Interviewer: What is the target?

Designer: A DUF4160 domain-containing protein from Pseudomonadota, possibly just one domain of it. Our binder is a nanobody.

Interviewer: The target reads: MLPFRLTVLRVVGLRFHFYSDEGTEPAHIHVDAGDAECKFWLSPVALARNRGMSAVDIRKIERLVYEYQVFLLEKYDDFQRQ

The starting nanobody reads: DVQLVESGGGVVQPGGSLRLSCVASGYTVSKRSNGWYRQAPGKEREKVAHILRNGRILYADSAKGRFTISRDESKNTVYLQMNSLRPEDTAAYYCRAIDPEEIVVYWGQGTLVTVSS

Predicted starting complex, target first:
């Protein structure tokens, strides 16, 4: 079965989501904007991977990840329990 | 409705300790993410500590090793034990609760902590 994407937050044209089969990595979040995507660790917040986001966009996304950190971690932990 | 009432603030000398309490009503403390934020004069409000529903704990770097967050379901209360207090810990401390299913944030009224000789 193909992995599922679970969107947990949409802000200013950014989509924050998880994949259903991410394994045992530390808590993280994927972020899409059009064709671009990146991945951030959540504890502590740090860029993990960038595929097509500009440096300006990465700084903006990092601020948003910090702002929503507790919410994103709650969703990550709930998702992993399933 | 949800209410959060902080207490335990006060004036203390450097190196001292205080325990802040946040009594919750309208929900059970283990059913939401709870935490403490603080705001010093002229500064933005900053996260101090948070305890998630499943028990995961987050500390700000400034709090690690000195502060401990905990909760007590029998009293429906969230605590922040603050040890080795420094003048830079002087701030209004706010209790916060987050319902991630509704993306709703609740704040208490704040309790003032002053660390000075």
């Amino acid at each position: 079965m193909l992995p599922f994407r679970l969107t947990v937050l949409r802000v200013v044209g950014l989509r924050f989501h998880f994949y259903s089969d991410e394994g045992t990595e530390p808590a993280h979040i994927h972020v899409d904007a059009g064709d671009a995507e990146c991945k951030f660790w959540l504890s502590p917040v740090a860029l993990a991977r960038n595929r097509g986001m500009s440096a300006v966009d990465i700084r903006k996304i990092e601020r948003l990840v910090y702002e929503y950190q507790v919410f994103l971690l709650e969703k990550y932990d709930d998702f992993q329990r399933q | 409705d949800v209410q959060l009432v902080e207490s335990g603030g006060g004036v203390v000398q450097p190196g001292g300790s205080l325990r802040l309490s946040c009594v919750a009503s309208g929900y059970t403390v283990s059913k939401r993410s709870n935490g403490w934020y603080r705001q010093a004069p002229g500064k933005e409000r900053e996260k101090v500590a948070h305890i998630l529903r499943n028990g995961r704990i987050l500390y700000a770097d400034s709090a690690k090793g000195r502060f401990t967050i905990s909760r007590d379901e029998s009293k429906n209360t969230v605590y922040l034990q603050m040890n080795s207090l420094r003048p830079e810990d002087t701030a209004a401390y706010y209790c916060r609760a987050i319902d991630p299913e509704e993306i709703v944030v609740y704040w208490g009224q704040g309790t003032l902590v002053t660390v000075s000789s």

Where is the site?

Designer: On a helical surface, where the target's hydrophobic V70, F71 and L73 adjoin acidic E74, D77 and D78. Both chains are numbered sequentially, without an antibody scheme. All structures and binding effects here are computed, not measured in a laboratory.

Interviewer: The first incumbent is the starting design, and I'll always name edits on the binder. In CDR1, S33 packs against target E74, which R32 only grazes. Does R32→S + S33→H leave affinity intact?

Designer: No, predicted affinity drops. No reliable pose emerges; histidine may be too bulky beside E74.

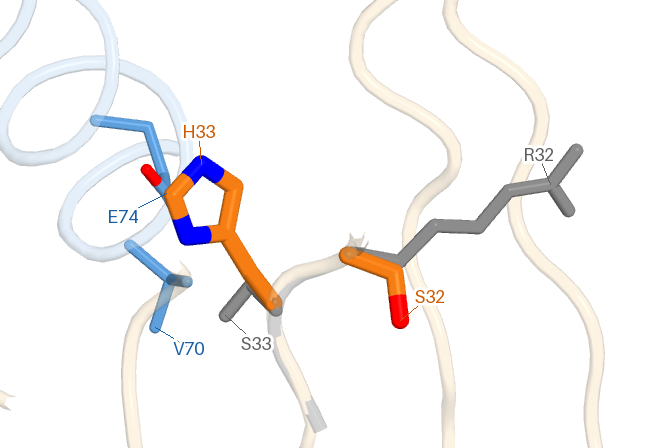
R32→S + S33→H overlaid on the earlier pose near V70 and E74, with old side chains gray, new ones orange and target residues blue. Only one of the repeated predictions is pictured each time, with dashes for its possible hydrogen bonds; a bond that most other predictions lack is treated as absent in the text.

Interviewer: What's the likely effect of R56→L + L58→I + I98→L + P100→R? In CDR2, R56 and L58 touch target L73, and R56 salt-bridges D77. In CDR3, I98 touches V70, while P100 meets F71, E74 and K75.

Designer: Likely a loss in binding. The placement becomes uncertain. Removing the salt bridge may contribute, but four edits share the blame.

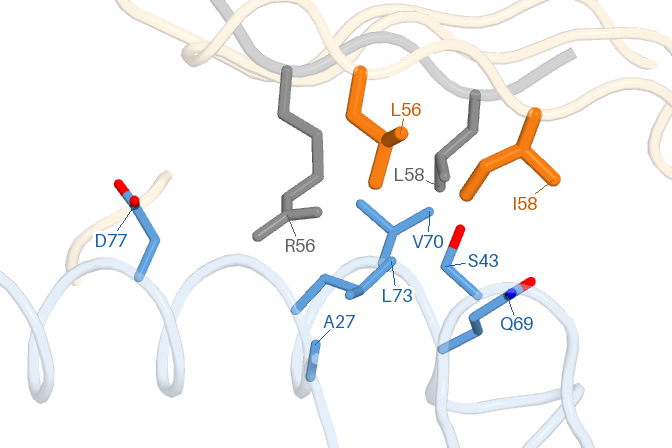
R56→L and L58→I near target S43, L73 and D77.

Interviewer: L58 rests on target L73, and CDR3's I103 on F71. Imagine the incumbent with only L58→M + I103→V. How does affinity compare?

Designer: Lower, the model predicts, with no convincing pose. Both edits stay hydrophobic, so shape may matter here.

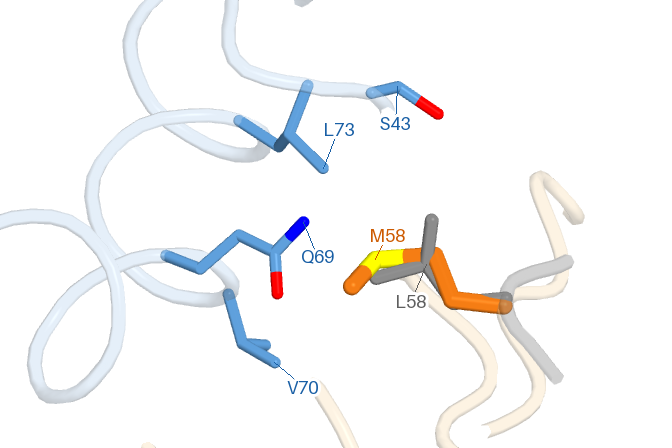
L58→M near target V70 and L73.

Interviewer: CDR2's N54 hydrogen-bonds to target D77, and I98 touches V70. Does affinity survive N54→S + I98→L?

Designer: Predicted affinity actually increases, making this the incumbent. S54 keeps the hydrogen bond, and L98 reaches F71 as well as V70. Leucine branches farther from the backbone, which may suit that patch, though serine could also help.

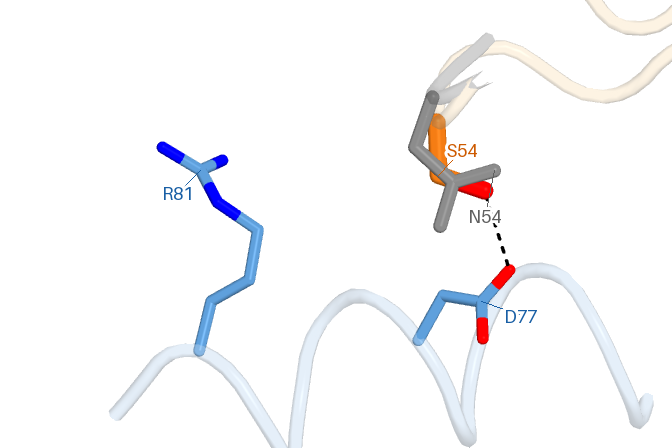
N54→S near target D77 and R81.

Interviewer: In CDR2, L52 packs on target L73 and E74. R53 salt-bridges E74 and D78, with a backbone hydrogen bond to E74. What should L52→P + R53→P do?

Designer: Likely a large loss in binding. The model cannot settle on a pose. Proline has neither a charge nor a backbone NH, and two together may distort the loop.

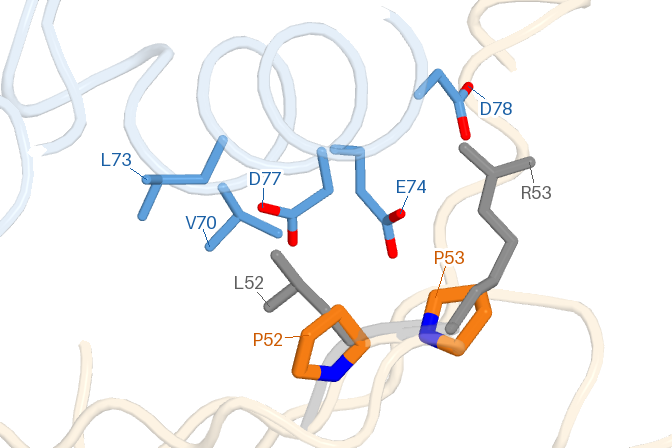
L52→P + R53→P overlaid on the earlier pose near target L73, E74 and D78.

Interviewer: Picture S33→N + L52→V + S54→N + R56→Q. S33 now hydrogen-bonds to target E74, and S54 to D77; L52 touches L73 and E74, and R56 meets L73 and D77. How does that compare?

Designer: Far lower predicted affinity, and no dependable placement. Disturbing so many partners of the acidic residues may be too much.

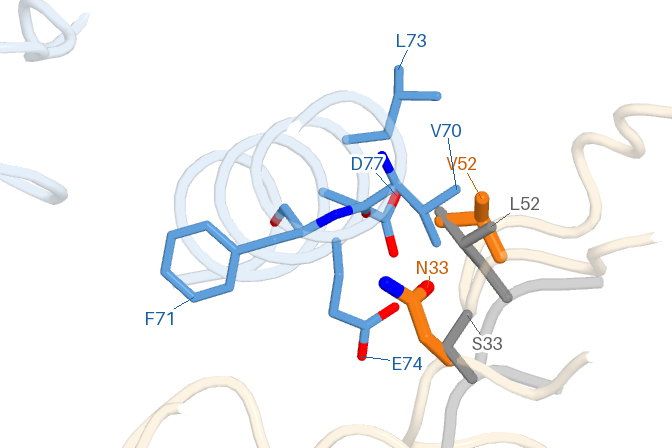
S33→N and L52→V near target L73, E74 and D77.

Interviewer: S54 bonds to target D77, and L98 covers V70 and F71. Does S54→T + L98→E preserve affinity?

Designer: No, it is predicted to drop. T54 keeps the bond, but E98 touches only V70, and binder I103 loses F71 too. A carboxylate probably suits this greasy patch poorly.

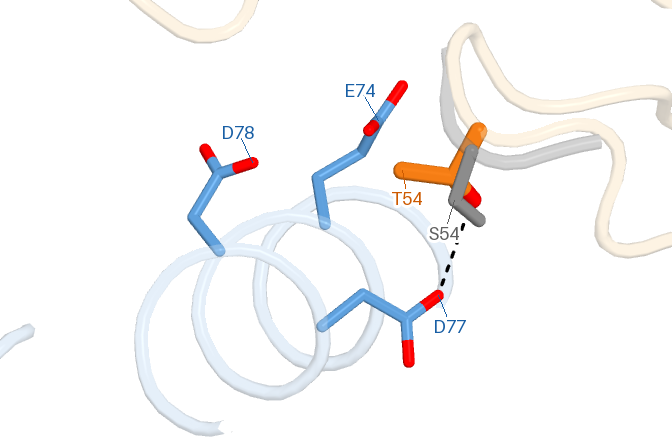
S54→T near target E74, D77 and D78.

Interviewer: What's the likely effect of L52→F + R53→Q, replacing the leucine on target L73 and E74 and the arginine bridging E74 and D78?

Designer: Likely a steep loss, leaving the pose unresolved. Glutamine cannot form salt bridges, and phenylalanine may crowd the helix.

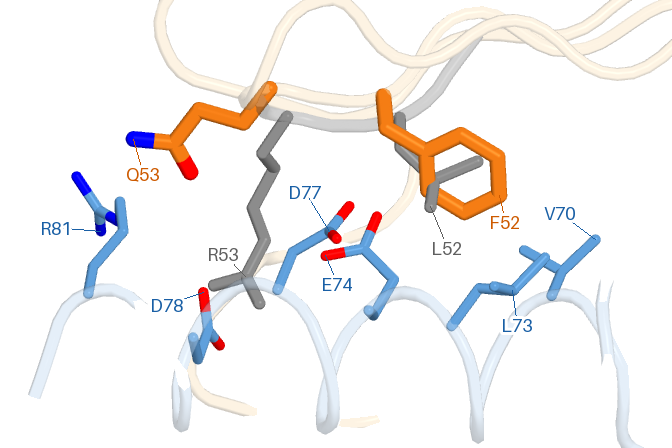
L52→F + R53→Q near target L73, E74 and D78.

Interviewer: Take S54 on target D77 again, and L98 on V70 and F71. How would a version with S54→D + L98→F compare?

Designer: Its expected affinity is much lower, and no trustworthy complex forms. Aspartate may repel D77, and the ring may not fit where leucine does.

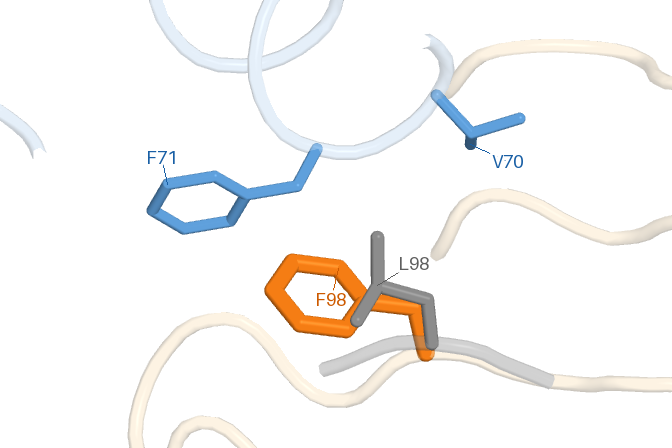
L98→F overlaid on the earlier pose near target V70 and F71.

Interviewer: L52 and L58 both touch target L73, and L52 also meets E74. Does affinity hold with L52→K + L58→K?

Designer: No, the prediction falls sharply, without a clear pose. Despite the acids nearby, lysines probably cover L73 poorly.

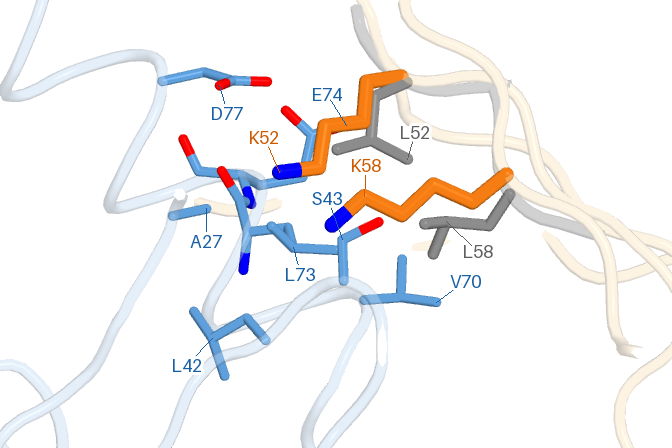
L52→K + L58→K overlaid on the earlier pose near target L73, E74 and D77.

Interviewer: L58 sits against target L73, while CDR3's R96 just brushes V70. What might L58→Y + R96→Y do?

Designer: Likely no real change, so the incumbent stays. Y58 touches S43 and L73, Y96 packs on V70, and framework K47 gains Y66. But S54 loses its packing on D77, and R56 on L73, so the changes may cancel.

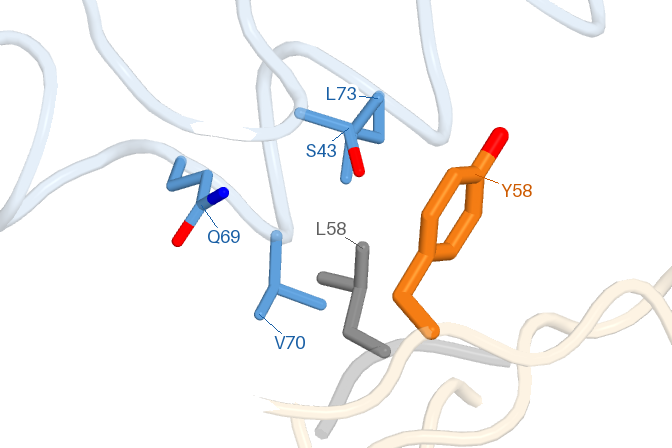
L58→Y near target S43 and L73.

Interviewer: Imagine L52→K + R56→L + L58→G + L98→I. The first three old residues share target L73, L52 also touches E74, R56 pairs with D77, and L98 covers V70 and F71. Where does affinity land?

Designer: Far below the incumbent's, by prediction. The binding position is uncertain, perhaps because everything covering L73 changes at once.

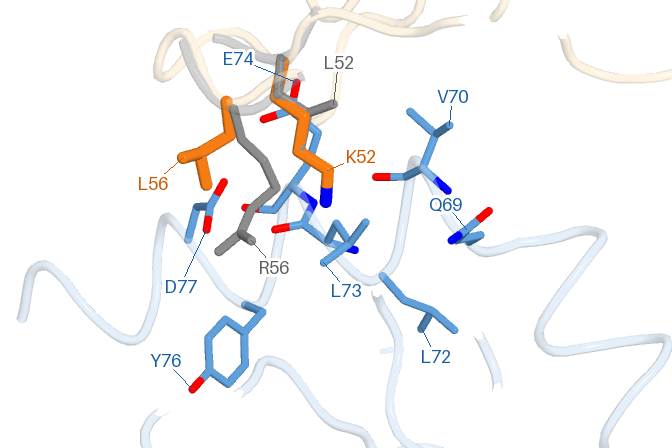
L52→K and R56→L overlaid on the earlier pose near target L73, E74 and D77.

Interviewer: Does H50→P + I57→T + P100→V + I103→N leave affinity intact? CDR2's H50 touches target V70, and I57 has no lasting contact. P100 packs on F71 and E74 and bonds through its backbone to K75; I103 touches F71.

Designer: Predicted affinity rises, and all four edits carry forward. P50 keeps V70, V100 packs on E74 and K75, N103 keeps F71, and T57 stays uninvolved. R56 gains a hydrogen bond to S43, while L52 loses L73 and S54 loses D77. These contacts don't clearly explain the gain.

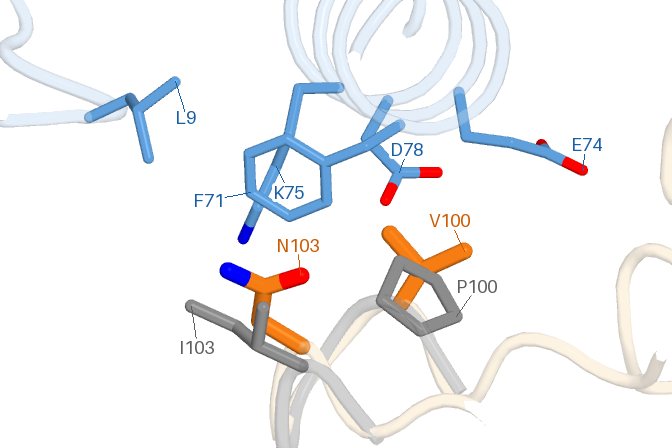
P100→V and I103→N near target F71, E74 and K75.

Interviewer: L52 now touches only target E74, and N103 touches F71. What do you expect from L52→R + N103→L this round?

Designer: Likely a large loss in binding. Yet R52 packs on L73 and E74 and salt-bridges D77, while L103 touches Y68 and F71. Other contacts appear too, although R56 loses its bond to S43. The contacts don't account for a drop this size.

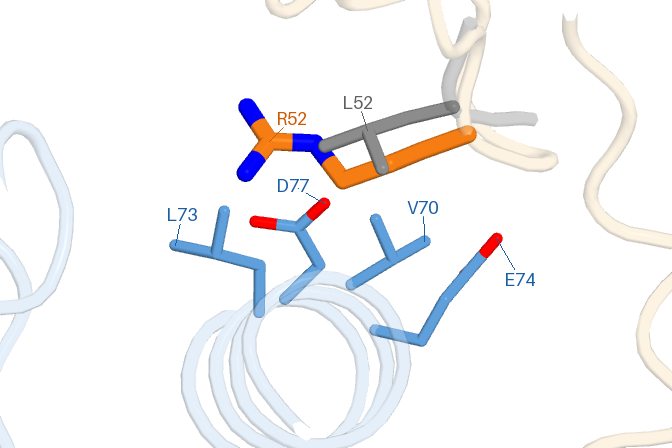
L52→R near target L73, E74 and D77.

Interviewer: Suppose only L52→A + L98→V differs, shortening the leucine on target E74 and the one on V70 and F71. How does that compare?

Designer: Much lower modelled affinity, with no firm pose. The shorter side chains may leave gaps against the helix.

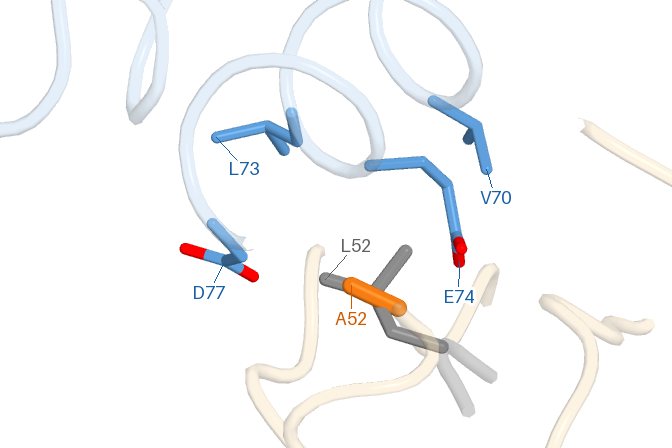
L52→A near target L73 and E74.

Interviewer: R32 has no persistent contact, and S33 packs on target E74. Does R32→Y + S33→A keep affinity intact?

Designer: It actually improves in the prediction, so both edits stay. A33 still packs on E74, and Y32 makes no regular contact. A small residue seems to suit position 33, but the contacts don't reveal which edit helps.

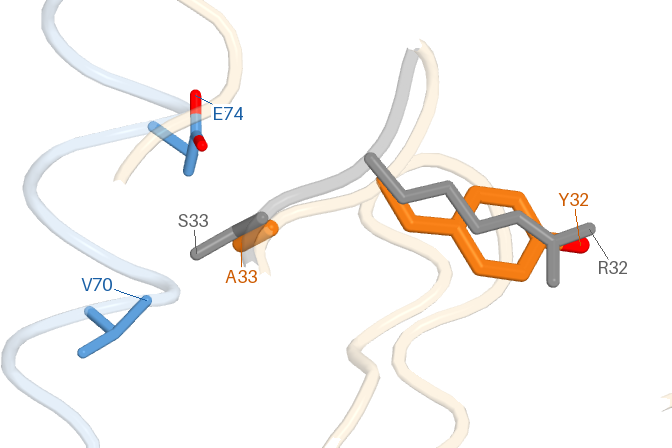
R32→Y + S33→A near target V70 and E74.

Interviewer: Which design is best overall?

Designer: This incumbent, which has a confidently modelled interface and is predicted to bind far better than the start. It carries R32→Y + S33→A + H50→P + N54→S + I57→T + I98→L + P100→V + I103→N.

Its sequence is: DVQLVESGGGVVQPGGSLRLSCVASGYTVSKYANGWYRQAPGKEREKVAPILRSGRTLYADSAKGRFTISRDESKNTVYLQMNSLRPEDTAAYYCRALDVEENVVYWGQGTLVTVSS

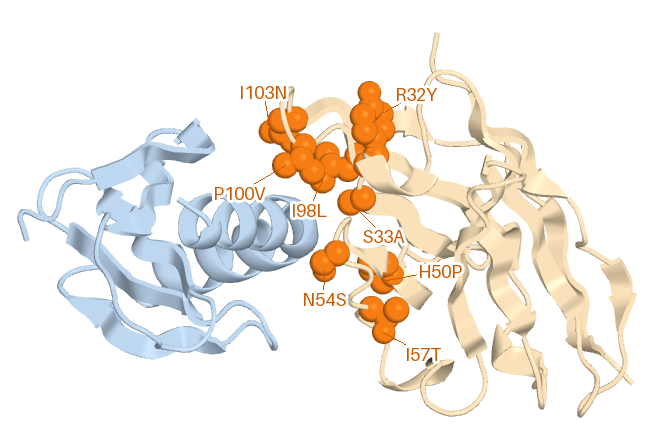
The final complex, with the target pale blue, the binder pale orange and side chains that differ from the start as orange spheres.

Interviewer: So what does this target want from a binder?

Designer: The predictions favor close packing on its hydrophobic patch: binder P50 on V70, L98 on V70 and F71, and L58 on L73, where tyrosine also seems tolerable. Polar N103 can sit against F71. Around target E74, they favor a small residue at 33, leucine at 52, valine at 100 and arginine at 53, which pairs with E74 and D78. At the edges, binder R56 bonds to S43, framework K47 to the backbone of Y66, and framework E44 pairs with R63.

Avoid replacing binder L52 or R53: every variant that does so is predicted to be far worse. Larger side chains at 33, acids at 54 or 98, and lysine at 58 also appear only in losing designs. Since edits always come in groups, these preferences are inferences.